The target is an immunity protein from the Klebsiella/Raoultella group.

Target sequence: MSDIELERFKTMLREESIDDLLTALAYKMPLHRLDPLIIRGRTEHITNSELIESFDRLYKAGILMTGENGQVVKGPKWVEPEFVKTEKYFPHPR

Starting antibody Fv, with heavy (HC) and light (LC) chains each numbered sequentially: VH: QVQLQQSGDDLVKPGASVKLSCKASGYDFTGYQIDWIKQRPGQGLEWIGRILPQNGQTYYNEIFKGKATLTVDISSSTAYIQLSSLSSEDSAVYFCARGIQFFHALLYWGQGTSVTVSS VL: DIQMTQSPASLSASVGETVTITCRTSGDIDNALAWYQQKQGKSPQLLVYNADRLMDGVPSRFSGSGSVTQYTLKISSLQPEDFGNYYCQHYNPRTSTFGGGTKVEIK

Computed backbone of the complex, before any changes:
Amino acid sequence: MSDIELERFKTMLREESIDDLLTALAYKMPLHRLDPLIIRGRTEHITNSELIESFDRLYKAGILMTGENGQVVKGPKWVEPEFVKTEKYFPHPR
Amino acid sequence: QVQLQQSGDDLVKPGASVKLSCKASGYDFTGYQIDWIKQRPGQGLEWIGRILPQNGQTYYNEIFKGKATLTVDISSSTAYIQLSSLSSEDSAVYFCARGIQFFHALLYWGQGTSVTVSS
Amino acid sequence: DIQMTQSPASLSASVGETVTITCRTSGDIDNALAWYQQKQGKSPQLLVYNADRLMDGVPSRFSGSGSVTQYTLKISSLQPEDFGNYYCQHYNPRTSTFGGGTKVEIK
């Protein structure tokens, strides 16, 4: 990852909502790695309750769900977050 | 509020079976796995197994295969453990627990059910 | 299968001392480890998950650390309410394993 790409990734972690970060990332990586990534990426203290409540909201909304092997997968109402759709942090070259 | 309410304590005879219940409330029962844990008097925690209510998928600690059977009733939001061929070694407190959604660290615990196998 | 070795099995310490409990694993568990406190007659309470993430409301004198195969729970400035049993737990989506436990007694 280039220095520019790394800085954009850090900015994304810092600035996007926890709900949108979980929507974009929770089905792609192990949750025990995602939690510290979000915690270290934010400038404010993130409580356990804030992360748990965000995850519960996404489950209730059908955006995320539990797969057959106990992993997090996309739910039937999963929708790509706006920052991903618009390529806010990782635009295509040219 | 997430709550796990377990059934009352049981006194049972050797060789019998018992079925313990764990009623969940305050969350979407089908979205979260339920773990069962055994603790003999004065002893440590022993993981029995896990069930995903959505599809009934189970995982067992090998030493409890044939001893414990995990089931759920989605309509009542209740998880069950059935213990067969009871002996004095099965006298213990049995807990149900639910993890944090993105970890299987066990945040929410039932109060425990004491099973006593009479000699 | 991952084997968990928790040590010591028991310890005795005075109020104000610092104590350390260790959990060693037979293979790399990628920080998927929790610590619990259990008072007599009560359900266990989660203190730490993901090796070092302290639960909300747990006093800051508790801390978790470690990586790969060796993990520790540290209790700085031990208080009378800290006596009880402590357990480590390795977890993954399919299975869990508890350590054998450590009884902490106050002198």

All structures and binding effects are computational predictions, with no experimental measurement behind them.

In trial 1, HC Q57N/F102Y ranks higher than the starting design and becomes the current lead. HC Q57 only grazes target E68, whereas the shorter asparagine hydrogen-bonds to its backbone. In CDR-H3, the tyrosine keeps the phenylalanine's packing against target L31 and F55 and exchanges D35 for Y59 and V72. Either edit could account for the gain.

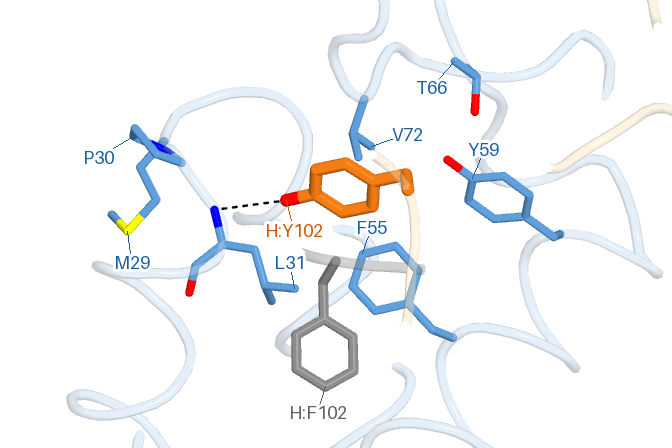
HC F102Y near target L31, F55, Y59 and V72, with the old side chain overlaid in gray, the new one in orange and target residues in blue. The close-ups each come from a single predicted structure, whose polar contacts are dashed; the discussion ignores those that don't recur across predictions.

Trial 2 combines HC Y102I with LC D52E and ranks level with the current lead, which is retained. Isoleucine keeps only the tyrosine's contact with target L31, while the longer glutamate in CDR-L2 reaches a new salt bridge with target R40. The effects may cancel, or both may be small.

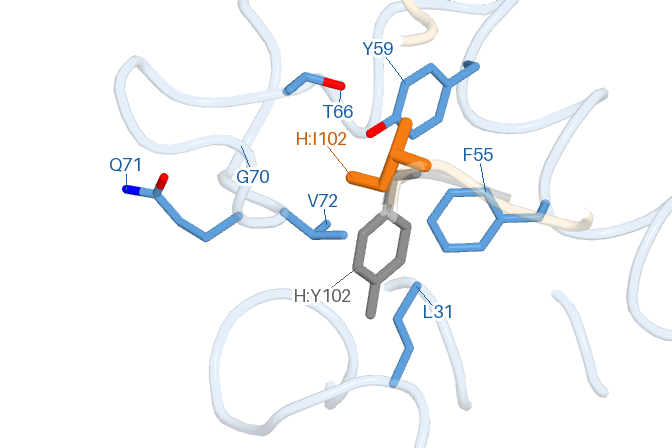
HC Y102I with target L31, F55, Y59 and V72.

Trial 3, LC P93H, is predicted to diminish binding and is dropped. The CDR-L3 proline rests against target G70, but histidine finds no lasting partner. Contacts from HC L52, HC Y59 and LC R94 to target T66, E68 and N69 also disappear, suggesting that the imidazole ring fits poorly beside this turn.

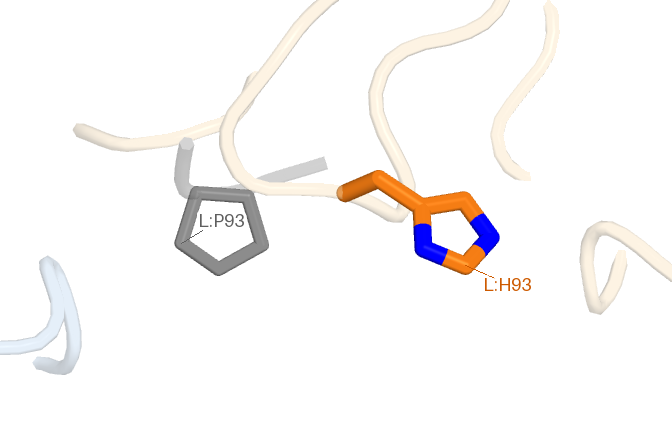
LC P93H with the old binder overlaid on the new pose and no target residue near enough to draw.

With HC Q33D and LC R94G in trial 4, predicted affinity is lower, and neither edit is kept. Glycine gives up the arginine's hydrogen bond and packing with target N69. HC position 33, in CDR-H1, makes only glancing contact before and after. The lost side chain, a looser CDR-L3 or the added negative charge could each contribute.

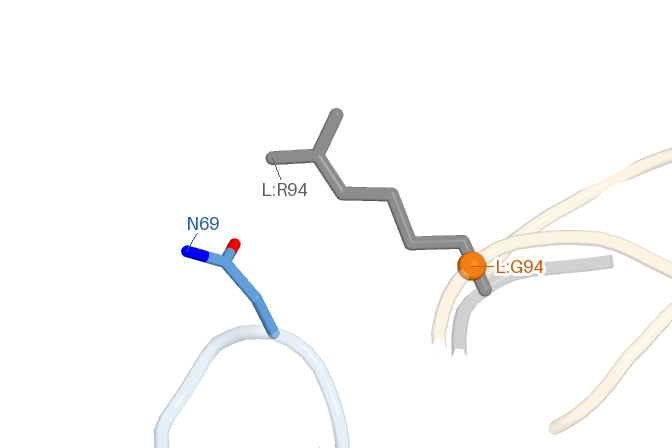
LC R94G beside target N69.

Trial 5 makes LC R94H alone and leaves the ranking essentially unchanged, so the current lead stands. Histidine also loses the hydrogen bond and packing with target N69. These contacts therefore appear dispensable, and their loss alone is unlikely to explain trial 4.

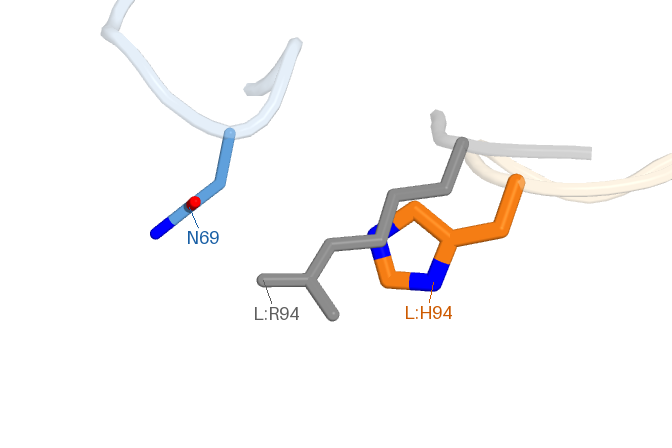
LC R94H beside target N69.

Trial 6, HC L52T with LC R53I, scores far below the current lead and is discarded. In CDR-L2, the arginine forms a salt bridge with target D35, lies against I39 and hydrogen-bonds to the I46 backbone; isoleucine merely brushes this surface. The smaller threonine loosens CDR-H2 packing against target T66, and the pose shifts. Losing the charge pair is a plausible cause, though it is not isolated.

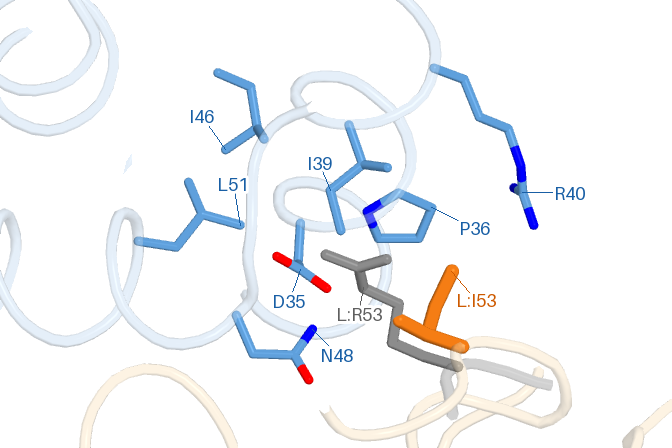
LC R53I among target D35, I39, R40 and I46.

In trial 7, LC A32V/P93N is predicted to boost binding and becomes the current lead. Valine in CDR-L1 still contacts target H32, and asparagine preserves the proline's contact with target G70. Elsewhere, HC Y102 gains a hydrogen bond to target D35 and loses contact with V72. The larger valine may fit more snugly, but the contacts do not single out either edit.

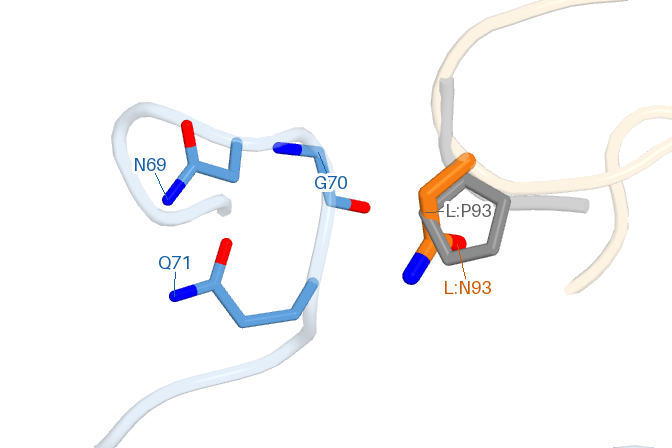
LC P93N beside target N69, G70 and Q71.

Predicted affinity is far lower for LC D30T/R53Q in trial 8, and the pair is rejected. Threonine forfeits the CDR-L1 aspartate's hydrogen bonds to target H32 and its salt bridge with R33. Glutamine, though polar, replaces none of the arginine's firm contacts with target D35, I39 and I46. Two charge pairs vanish together, suggesting that charge complementarity along this helical stretch matters.

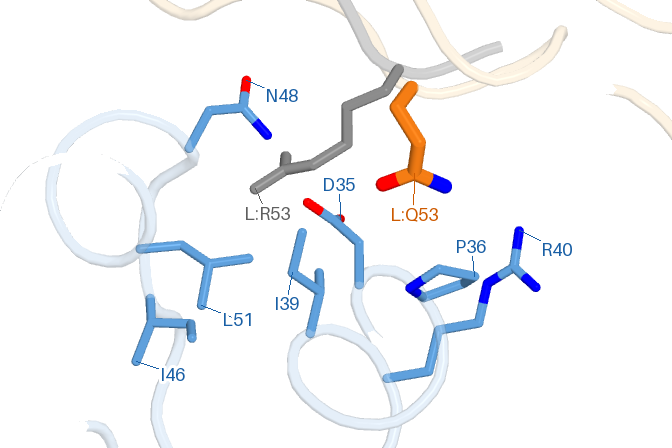
LC R53Q among target D35, I39, R40 and I46.

Trial 9, HC N55E, is predicted to destabilize the complex and is not carried forward. The neutral CDR-H2 asparagine only skims target E68, whereas glutamate places a like charge beside it. Repulsion is the likely explanation, and HC Q54 also loses its hydrogen bond to the target T66 backbone.

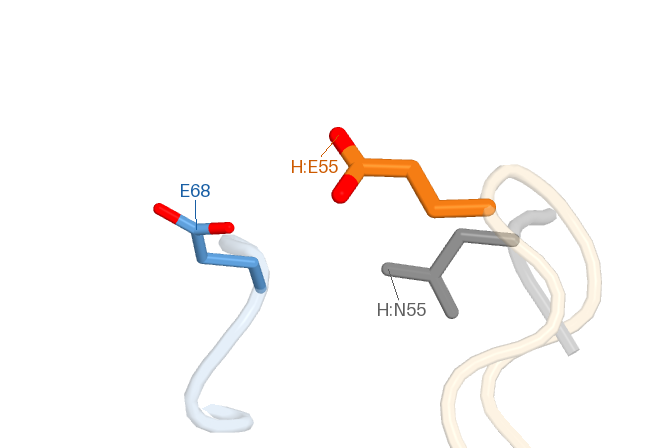
HC N55E beside target E68.

HC I100H, in trial 10, scores above the current lead and replaces it. The CDR-H3 isoleucine lies against target I52; histidine instead packs against F55 and hydrogen-bonds to D56. A polar ring seems suited to this helix face, where aromatic and acidic residues adjoin. Other contacts rearrange: HC Q54, Q101 and Y102 gain interactions, while LC Y49 and R53 lose hydrogen bonds and HC L52 loses packing.

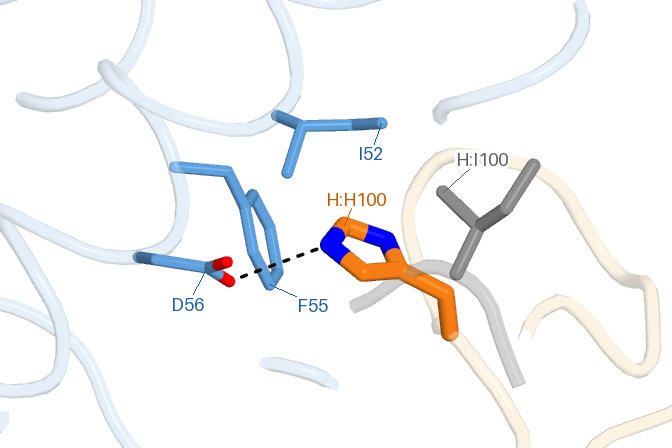
HC I100H with target I52, F55 and D56.

Trial 11 pairs HC H104R with LC R94N and ranks lower, so both are dropped. The new arginine loses the histidine's close packing against target H32, and HC H100 trades its hydrogen bond to target D56 for one to Y59. LC R94 is already marginal at target N69, which makes the HC edit the likelier cause, although this is unproven.

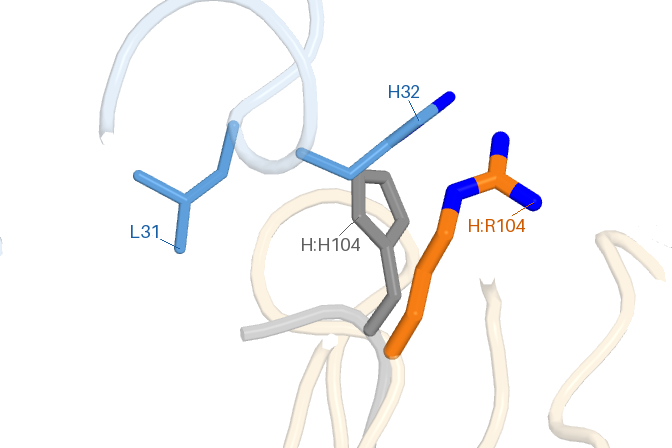
HC H104R near target L31 and H32.

In trial 12, HC G31V with LC N50I is predicted to diminish binding sharply and is discarded. Valine packs against target Y59 but loses the CDR-H1 glycine's backbone hydrogen bond to target T66. Isoleucine keeps the asparagine's contact with target H32 while placing a nonpolar group against charged D35. Either change could be costly, and HC Q54, LC Y49 and LC M55 also lose contacts.

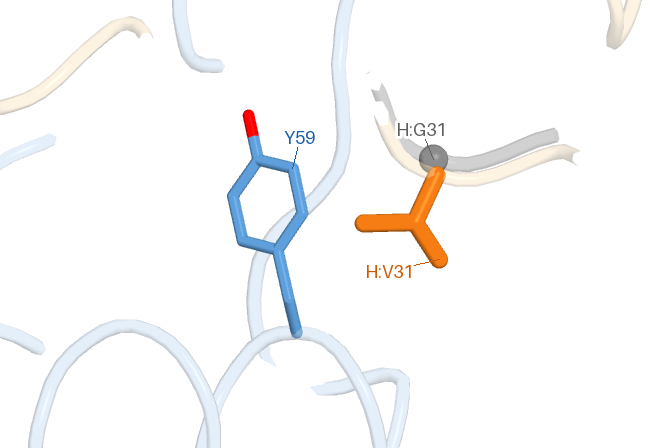
HC G31V beside target Y59.

Trial 13, HC F103V, is predicted to stabilize the complex and becomes the current lead. Phenylalanine contacts target N48 and I52, whereas valine keeps only I52. The smaller side chain appears to make room for others: HC H100 now reaches target I52, and LC Y49 moves its packing from target D35 to N48, regaining a hydrogen bond there.

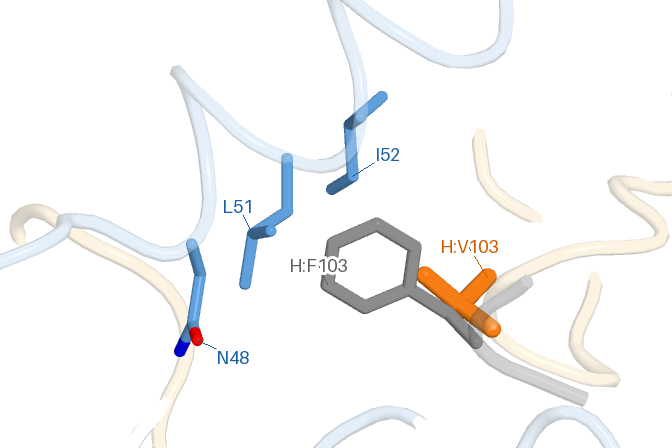
HC F103V with target N48, L51 and I52.

Predicted affinity is about the same with HC Q101P in trial 14, and glutamine stays. Proline retains packing against target F55 but gives up V72 and the hydrogen bond to the G70 backbone. Those interactions may be minor, or offset by new ones such as that between HC H104 and target L31.

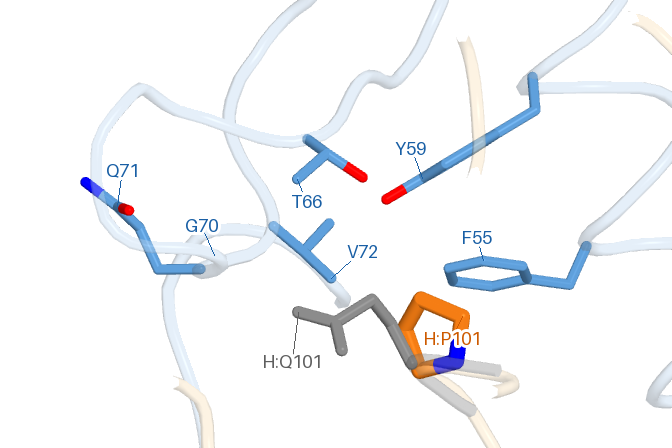
HC Q101P among target F55, Y59, G70 and V72.

Trial 15, HC Y102F with LC N93L, scores on a par with the current lead and is not adopted. Phenylalanine loses the hydroxyl's bond to target D35 but preserves the ring's packing against L31, D35, L51 and F55. Leucine keeps target Q71 and releases G70, which HC L52 now contacts. The hydroxyl seems optional, at least in this pairing.

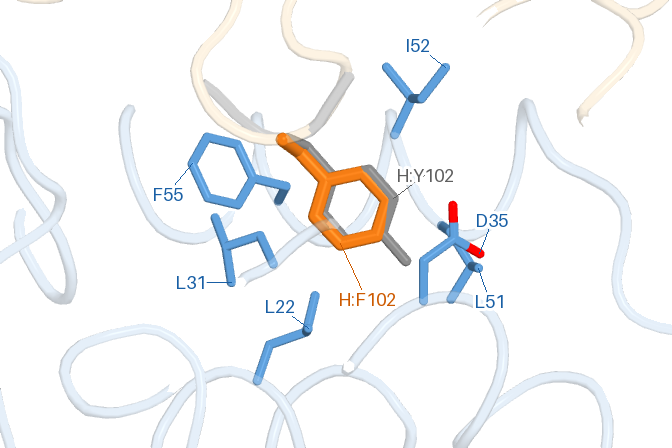
HC Y102F among target L31, D35, L51 and F55.

In trial 16, HC N55H has little predicted effect, leaving the current lead in place. Histidine adds packing against target G67 and E68 and bonds to the T66 backbone, while HC Q54 loses its own bond there. The contrast with glutamate suggests that this position tolerates bulk better than negative charge.

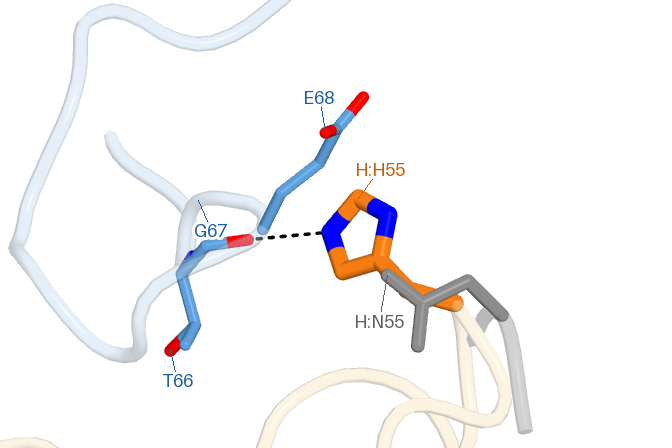
HC N55H beside target T66, G67 and E68.

HC Q54T, in trial 17, ranks alongside the current lead and is not kept. The shorter threonine loses the glutamine's hydrogen bonds to the backbone of target T66 and G67. No new contact explains this tolerance; the bonds may offer little over bonding to water.

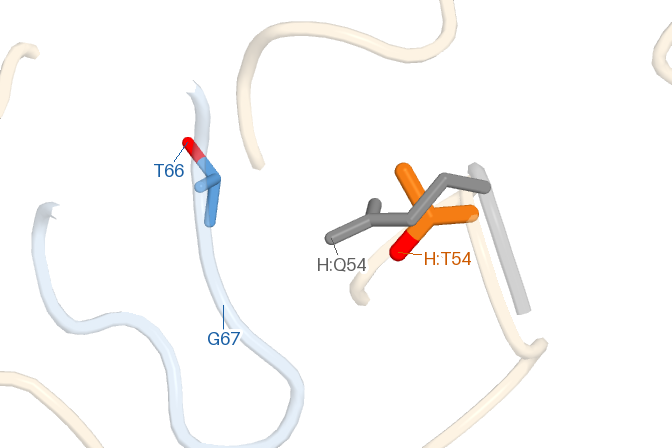
HC Q54T beside target T66 and G67.

Trial 18, HC G31S, leaves predicted binding much the same, and glycine is retained. Unlike valine, serine preserves the backbone hydrogen bond to target T66, consistent with room for a small side chain here. HC Q101 switches its hydrogen bond from target G70 to T66.

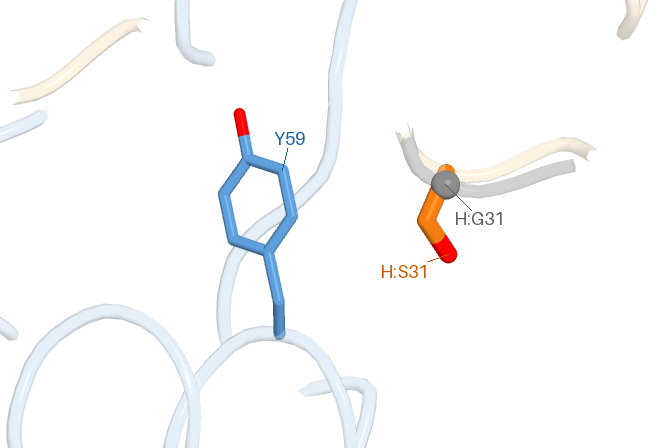
HC G31S beside target Y59.

The best design overall comes from trial 13, carries HC Q57N/I100H/F102Y/F103V and LC A32V/P93N, and ranks far higher than the start, with a confidently predicted interface.

Final sequence: VH: QVQLQQSGDDLVKPGASVKLSCKASGYDFTGYQIDWIKQRPGQGLEWIGRILPQNGNTYYNEIFKGKATLTVDISSSTAYIQLSSLSSEDSAVYFCARGHQYVHALLYWGQGTSVTVSS VL: DIQMTQSPASLSASVGETVTITCRTSGDIDNVLAWYQQKQGKSPQLLVYNADRLMDGVPSRFSGSGSVTQYTLKISSLQPEDFGNYYCQHYNNRTSTFGGGTKVEIK

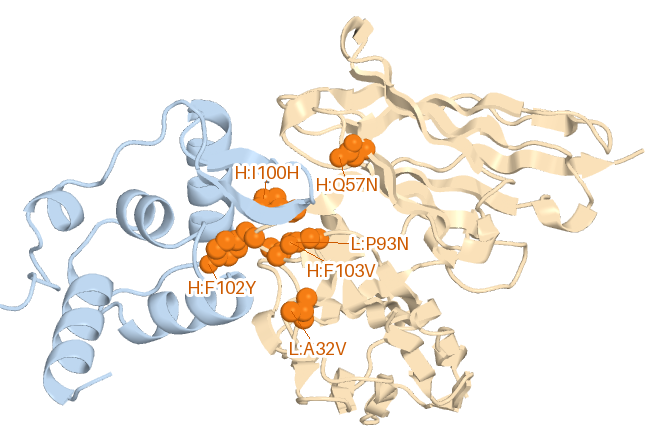
The whole final complex, with the target in pale blue, the binder in pale orange and side chains that differ from the start as orange spheres.

Against this target, the predictions favor a CDR-H3 that covers the helical surface at target L31, I52 and F55. HC 100 does well with a polar ring that reaches target D56, and HC 103 with a compact hydrophobic residue. HC 102 supplies packing, with tyrosine, phenylalanine and isoleucine comparable in the combinations tried. Around target H32, R33 and D35, the favored designs keep an acid at LC 30, arginine at LC 53, asparagine at LC 50 and histidine at HC 104, and have valine at LC 32, although this evidence all comes from paired edits.

Along target T66 to Q71, the predictions favor a small residue at HC 31 and a neutral one at HC 55, and accommodate asparagine at HC 57 and LC 93. Hydrogen bonds from HC 54, HC 101 and LC 94 appear individually expendable. The changes to avoid are an acid beside target E68, histidine at LC 93 and, with less certainty about individual causes, loss of the LC salt bridges to target R33 and D35 or branched nonpolar residues at HC 31 and LC 50.